Biochemist: How does a small helical protein grip a surface where greasy and aromatic side chains lie among histidines, charges and exposed loop backbone? That is the problem posed by this Shedu protein SduA C-terminal domain-containing protein from Bacteroidota.

The target sequence is: MLYDRDYKILTEEEKKIWEKVESIFIKEKTRKKGGVSVKGLDNYYKNLPTAALHYQQLFPNNYLDADSYCEKENYTTLQEFKVLLGKGCTEQEILNFIRVKKAYFIITSLFGTTPFNFGHHVAFAFKEFELPSSYVVDFLLVGKNSGGYEFIFVELESPHGLITTADGEFGACIRKGIKQVEDWDIWLEKHYSSLKLVYNKYLGNMHPLPLEFYELDKSRLHYVVVAGRRKNFNQKTYQAKRRLLKSKNILVLHYDNLIDNSIFLLKHRYKVALPEK

The starting 92-residue minibinder is: MSELERFLIVLLKIKRTDDSLYSGLMKLKGELGEAKDRGEGNGKAIAREQKRYEKQAKKLDAFAKSIATKPNLRYMILDADDLYAEYERTQQ

Folding the sequences together gives this model.
């Protein structure tokens, strides 16, 4: 769970406030000509509880709230992550760090990676996402743009393994991650519609599951393998990376790309300043 | 044009401006990252891309700051496409 509470459940106080705000707003929306006023919109958003913003999302517990990026602790957590990467850590230690520190912003920073053009305003993150009976995906990121929802399936590998052989091929560690992603792609081609049952476990109460989540369109699917450090990538590595992206739509990144993306995310996101009272 | 429609058009314009500035900054961030990834001996290119990135970042930061002082506006901007679509439905 990304958060310390279940946003599918509002407190009695939150529910009362939200129901009152909604009833006033619905009354305005159902009026004949004119509908809701500008003042009505302002009053709605001014009085909406913060928890209701999550509650009304497609996936309340997976919604990436802009305030989740504004926490001052995230800069300290990012420095701790750099230290972890510098001391010969395993991929499991990285996964544990992210879970324990709730440092999911390191992964969701991938929305700031070229060529991705989605998830700036509406985005979700899933950890340990199940491909039923077959695989567990380290992280799934879902973002919306004007063309609908797009998906990033993420595999984390060792920051210290052999990345590129002398021949310019990917090393054993990163080839493992590539094969894992290829197995996901084959599975998704055959079984994508079965994900409807998986997504329904996360689905909130306000919206039906959109078609993009259970009708396959491979142009909406993106794959990322994260392995190694910037110093491990050489000219042959970048050549292999470009070929893999073009041939199989698999993007290979290193952990310093995640650090750079996280700094970008922490500096340049919107802030939501909600009143305490 | 009604006051509501005018307001919703402004919201859509603000959202488009934000998306454009963010997308531009993302592109420059990517180019800077690629310059850094090419490694040693590329310092002139890195400095040039850093300057371009910083210029664009200042534009986005100034824009984001104006939005950040109005929390109601930020949520309306996030919903702007849905709000406009709802408005259009009421006009039919």
């Amino acid at each position: 769970m990304l958060y310390d509470r279940d946003y599918k459940i509002l407190t009695e106080e939150e529910k009362k406030i939200w129901e009152k705000v909604e009833s006033i707003f619905i009354k305005e929306k159902t009026r004949k000509k004119g509908g809701v006023s500008v003042k009505g919109l302002d009053n709605y958003y001014k009085n909406l509880p913060t928890a209701a913003l999550h509650y009304q999302q497609l996936f309340p517990n997976n919604y990436l709230d802009a305030d989740s990026y504004c926490e001052k602790e995230n800069y300290t957590t990012l420095q701790e992550f750099k230290v972890l990467l510098g001391k010969g850590c395993t991929e499991q230690e990285i996964l544990n760090f992210i879970r324990v520190k709730k440092a999911y912003f390191i992964i969701t920073s991938l929305f700031g990676t070229t060529p991705f053009n989605f998830g700036h305003h509406v985005a979700f993150a899933f950890k340990e996402f199940e491909l039923p009976s077959s695989y567990v995906v380290d992280f799934l990121l879902v973002g919306k743009n004007s063309g609908g929802y797009e998906f990033i399936f993420v595999e984390l590998e060792s920051p210290h393994g052999l990345i590129t052989t002398a021949d310019g091929e990917f090393g054993a560690c990163i080839r493992k991650g590539i094969k894992q992603v290829e197995d996901w792609d084959i599975w998704l081609e055959k079984h994508y519609s079965s994900l409807k049952l998986v997504y329904n476990k996360y689905l909130g109460n306000m919206h039906p599951l959109p078609l993009e989540f259970y009708e396959l369109d491979k142009s909406r699917l993106h794959y990322v393998v994260v392995a190694g450090r910037r110093k491990n990538f050489n000219q042959k590595t970048y050549q292999a990376k470009r070929r893999l992206l073009k041939s199989k739509n698999i993007l290979v990144l290193h952990y310093d790309n995640l650090i750079d993306n996280s700094i970008f995310l922490l500096k340049h996101r919107y802030k939501v300043a909600l009143p305490e009272k | 044009m009604s006051e509501l429609e005018r307001f919703l058009i402004v919201l859509l314009k603000i959202k488009r401006t934000d998306d454009s500035l963010y997308s531009g900054l993302m592109k420059l961030k990517g180019e800077l990252g690629e310059a850094k990834d090419r490694g040693e001996g590329n310092g002139k290119a890195i400095a040039r891309e850093q300057k371009r990135y910083e210029k664009q970042a200042k534009k986005l930061d100034a824009f984001a700051k104006s939005i950040a002082t109005k929390p109601n506006l930020r949520y309306m901007i996030l919903d702007a496409d849905d709000l406009y679509a709802e408005y259009e439905r009421t006009q039919q």

Structural biologist: It has to cover the nonpolar patches while giving buried polar groups partners to replace water. Every structure and effect on binding here is a computed, presumably sensible guess, not a measurement.

Biochemist: With that design as the template, what does L25N/K29R do?

Structural biologist: It is expected to hurt. Both positions are in the binder's first helix. Leu25 rests against target Phe264 and His268, whereas the polar Asn25 finds no steady partner. Arg29 still touches Phe264 but loses Lys29's hydrogen bonds to target Asn261 and the Gly112 backbone. Either loss could be responsible.

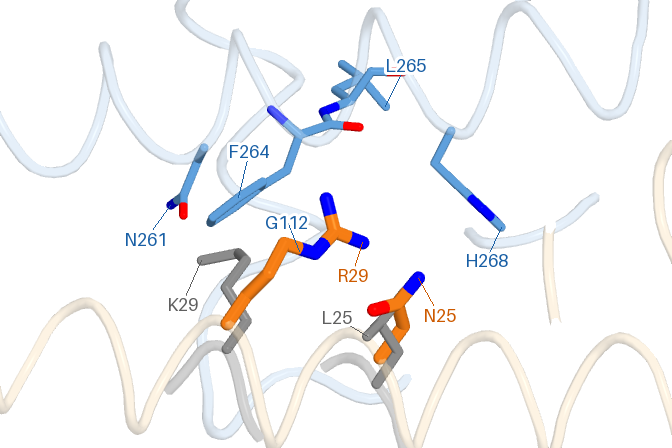
L25N/K29R near target Gly112, Asn261, Phe264 and His268, with old side chains gray, new ones orange and target residues blue. The close-ups each come from a single predicted structure, whose polar contacts are dashed; the discussion ignores those that don't recur across predictions.

Biochemist: And L25Y/Y75A?

Structural biologist: This pair is also expected to hurt, and the variant has no reliable predicted placement. Alanine removes the third-helix ring that lies against target Tyr45 and Leu53, while tyrosine may crowd Leu25's spot. I can't separate the two.

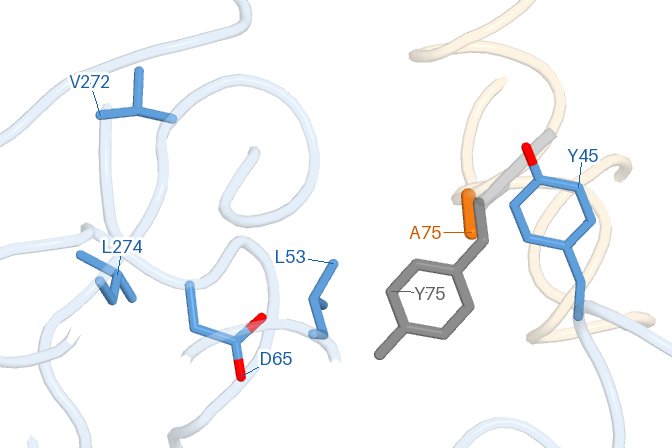
Y75A with target Tyr45, Leu53 and Asp65.

Biochemist: What about N72G/L78R?

Structural biologist: That is expected to help, and it becomes the template. In the loop before the third helix, Gly72 gives up Asn72's hydrogen bond to target Asp42 and only grazes Tyr45. Within that helix, Leu78 simply leans on target His121. Arg78 keeps that contact, adds Val122, and hydrogen-bonds to Gln56 and Tyr63. A long stem with a polar tip plausibly suits this mixed patch, though the pair alone can't assign credit.

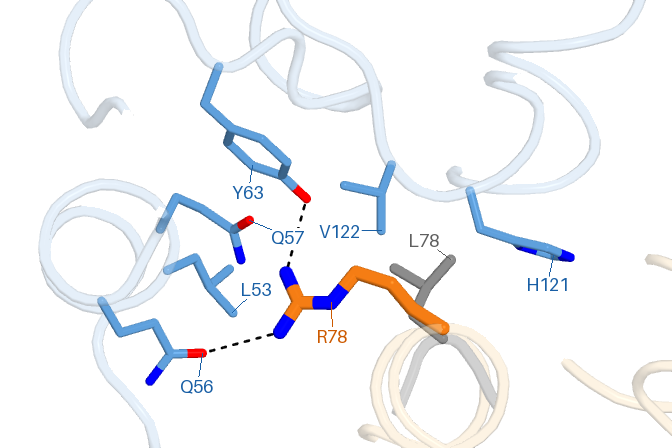
L78R with target Gln56, Tyr63, His121 and Val122.

Biochemist: How does K65N fare?

Structural biologist: No real change is expected, so the template stays. Neither lysine nor asparagine at this second-helix position makes lasting contact with the target.

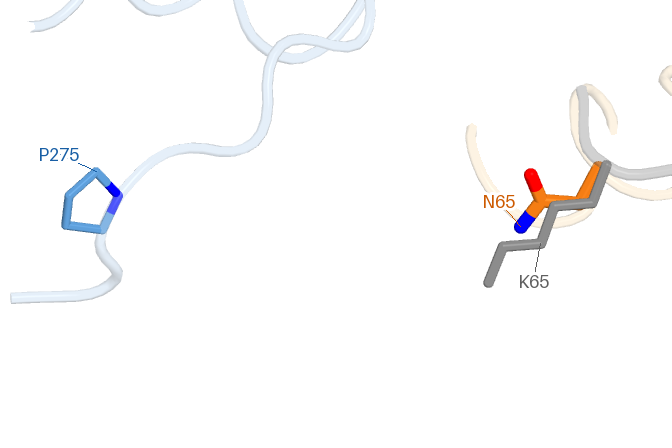
K65N with target Pro275.

Biochemist: And E3W/D18S, in the first helix?

Structural biologist: The prediction is about level, and neither swap is kept. Glu3 sits against target Val38, which the larger Trp3 merely brushes. Ser18 loses Asp18's hydrogen bonds to target His120 and His121 and just skims Val272. Those bonds may be dispensable here, although the contacts don't explain why losing them costs so little.

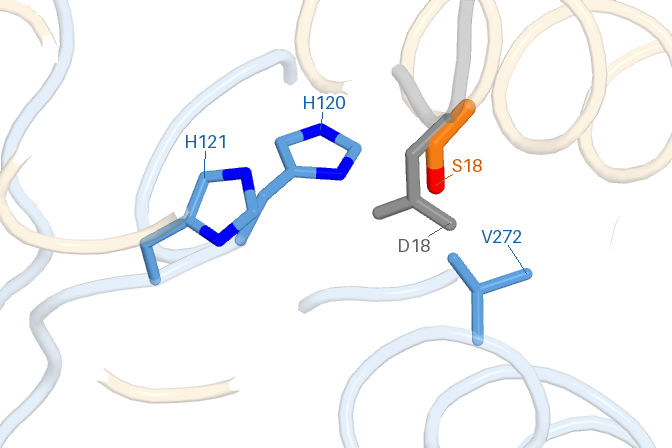
D18S with target His120, His121 and Val272.

Biochemist: What happens with S23Y?

Structural biologist: This swap is expected to help and joins the template. Ser23, in the first helix, has no stable contact. Tyr23 reaches a target loop, lying against Asn117 and His120 and hydrogen-bonding to the Phe118 backbone. The ring probably covers unused surface while the hydroxyl satisfies an exposed peptide group.

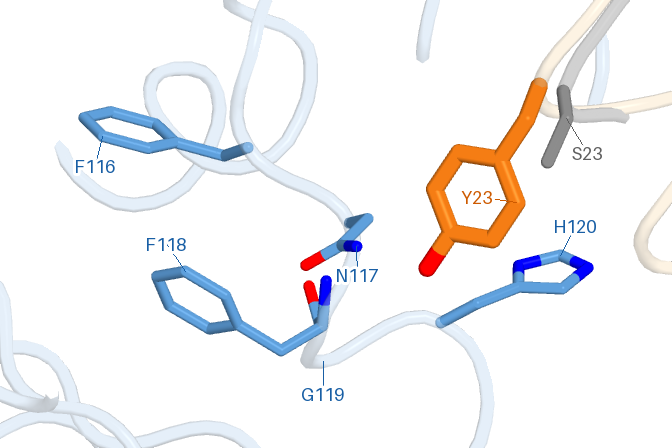
S23Y with target Asn117, Phe118 and His120.

Biochemist: And next door, Y22R?

Structural biologist: Arginine there is expected to hurt. Tyr22 spans target His120 and Phe264. Arg22 keeps His120 and gains a hydrogen bond to the His268 backbone, but leaves Phe264. Binder Tyr23 also loses its hold on Phe118 and His120. I infer that the ring both fits this aromatic patch and steadies its neighbour.

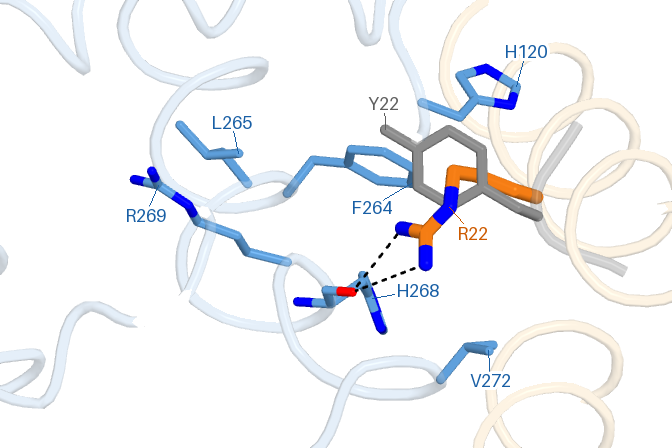
Y22R with target His120, Phe264 and His268.

Biochemist: What of M26V/L28A/D37Y?

Structural biologist: Together these first-helix swaps are expected to help, and all three are carried forward. Val26 keeps Met26's contacts with target Gly112 and Phe264 and adds Thr113 and Thr114, so a compact, branched side chain may nestle better. Position 28 has no steady contact either way. Tyr37 trades Asp37's salt bridge to target Arg230 for a hydrogen bond, and stays against Tyr238 while losing hydrogen bonds to it and His254. Binder Glu34 also gains a salt bridge to target Arg242. No one swap can claim the gain.

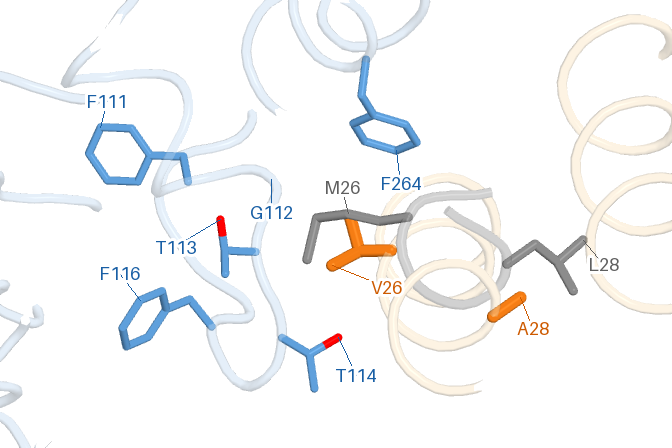
M26V/L28A with target Gly112, Thr113, Thr114 and Phe264.

Biochemist: What does R78G do?

Structural biologist: It is expected to hurt. Glycine forfeits the hydrogen bonds to target Gln56 and Tyr63 and scarcely reaches His121 or Val122. That supports a real role for Arg78, though glycine may also loosen the helix.

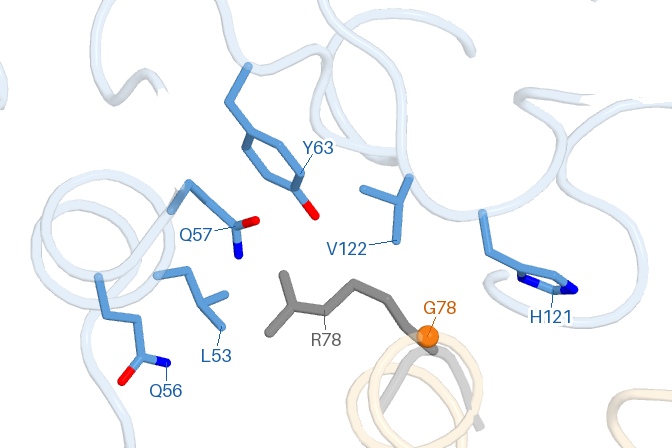
R78G with target Gln56, Tyr63, His121 and Val122.

Biochemist: And R78M?

Structural biologist: Methionine is expected to hurt as well, so Arg78 stays. Met78 lies against target Tyr63 and His121 but makes neither hydrogen bond. With leucine, glycine and methionine all in poorer designs, length and greasiness seem insufficient without the polar tip.

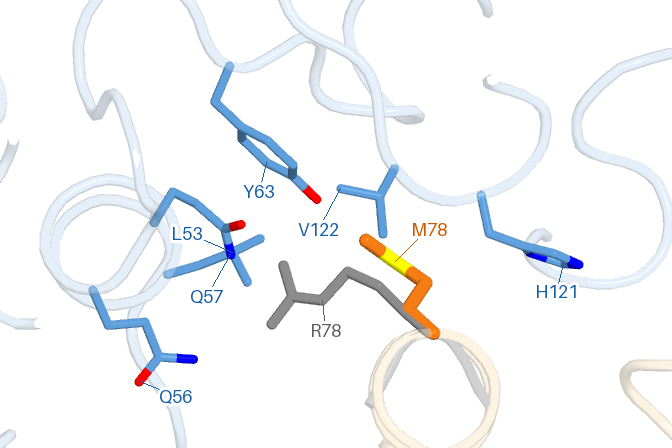
R78M with target Gln56, Tyr63 and His121.

Biochemist: How about D18N/Y75F/L83I?

Structural biologist: That variant is expected to hurt badly. Asn18 keeps target Val272 but loses Asp18's hydrogen bond to His120. Phe75 still meets target Tyr45 and Leu53, but lacks the hydroxyl that bonds to Asp65 in the template. Ile83, in the third helix, keeps target Tyr45 and lets go of Leu41. Three conservative swaps each remove something, and the losses may add up.

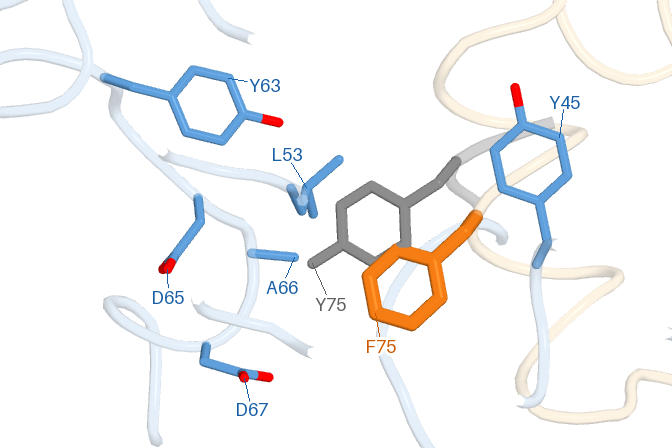
Y75F with target Tyr45, Leu53 and Asp65.

Biochemist: And D18Y/Y22R/Y87L?

Structural biologist: The combination is expected to hurt. Tyr18 touches target His120, His121 and Val272 without Asp18's hydrogen bond. Arg22 bonds to target His120 and the Phe111 backbone but abandons Tyr22's contacts with Phe264, His268 and Arg269, and binder Tyr23 again slips off Phe118. Position 87 has no steady partner before or after. Arg22 is the likely culprit, since it is unfavourable on its own.

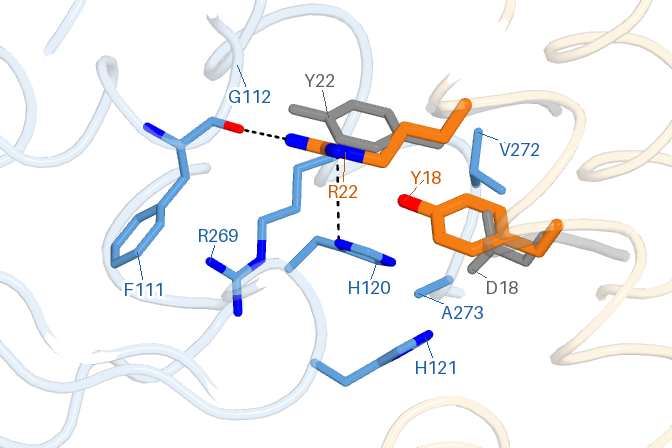
D18Y/Y22R with target Phe111, His120, His121 and Val272.

Biochemist: What about Y22R/G72Q?

Structural biologist: This too is expected to hurt. Gln72 hydrogen-bonds to target Asp42 and lies against Tyr45 and Lys46, much as the original asparagine does. But Arg22, now touching target His120 and Val272 and bonding to the His268 backbone, again gives up Phe264, and binder Tyr23 loses Phe118. The extra loop contacts apparently don't compensate.

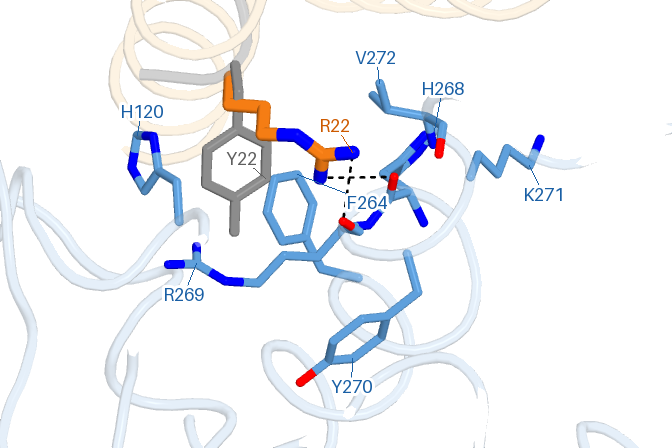
Y22R with target His120, Phe264, His268 and Val272.

Biochemist: And L25F?

Structural biologist: That single swap is expected to hurt severely. Leu25 fits against target Phe264 and His268, but with phenylalanine no trustworthy complex emerges, so I can't describe new contacts. The ring is probably too bulky or rigid. That would fit the tyrosine variant, while asparagine may be too polar, although both come with other swaps.

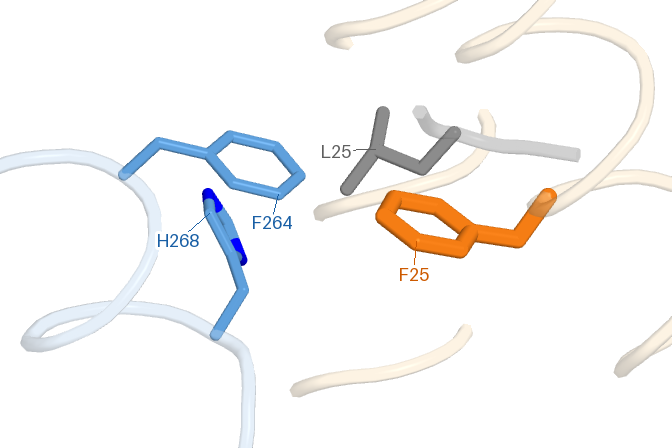
L25F, with the variant laid onto the template's pose, beside target Phe264 and His268.

Biochemist: Which design comes out best overall?

Structural biologist: The one carrying S23Y/M26V/L28A/D37Y/N72G/L78R. It is predicted to bind far better than the starting design, with a confidently modelled interface.

Its sequence is: MSELERFLIVLLKIKRTDDSLYYGLVKAKGELGEAKYRGEGNGKAIAREQKRYEKQAKKLDAFAKSIATKPGLRYMIRDADDLYAEYERTQQ

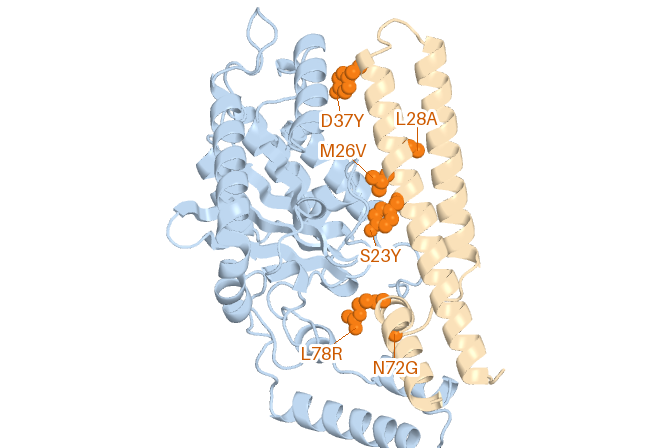
The whole final complex, with the target pale blue, the binder pale orange and side chains that differ from the start as orange spheres.

Biochemist: So what does this target want from a binder?

Structural biologist: The predictions favor nonpolar packing combined with well-placed hydrogen bonds. On the binder's first helix, that means tyrosine at 22 between target His120 and Phe264, tyrosine at 23 reaching the backbone around target Phe118, and leucine at 25 against target Phe264 and His268. On the third helix, it means arginine at 78, bonding to target Gln56 and Tyr63.

Binder Lys29, Tyr75 and Leu83 look worth keeping, and Val26 and Tyr37 worth adopting, though each is tested only alongside other swaps. Binder position 65 appears tolerant, as perhaps do 3 and 28.

The predictions argue against an aromatic ring at 25, arginine at 22, and a side chain without a polar tip at 78. They also favor caution with several look-alike swaps at once, and with any new hydrogen bond that comes at the price of established packing.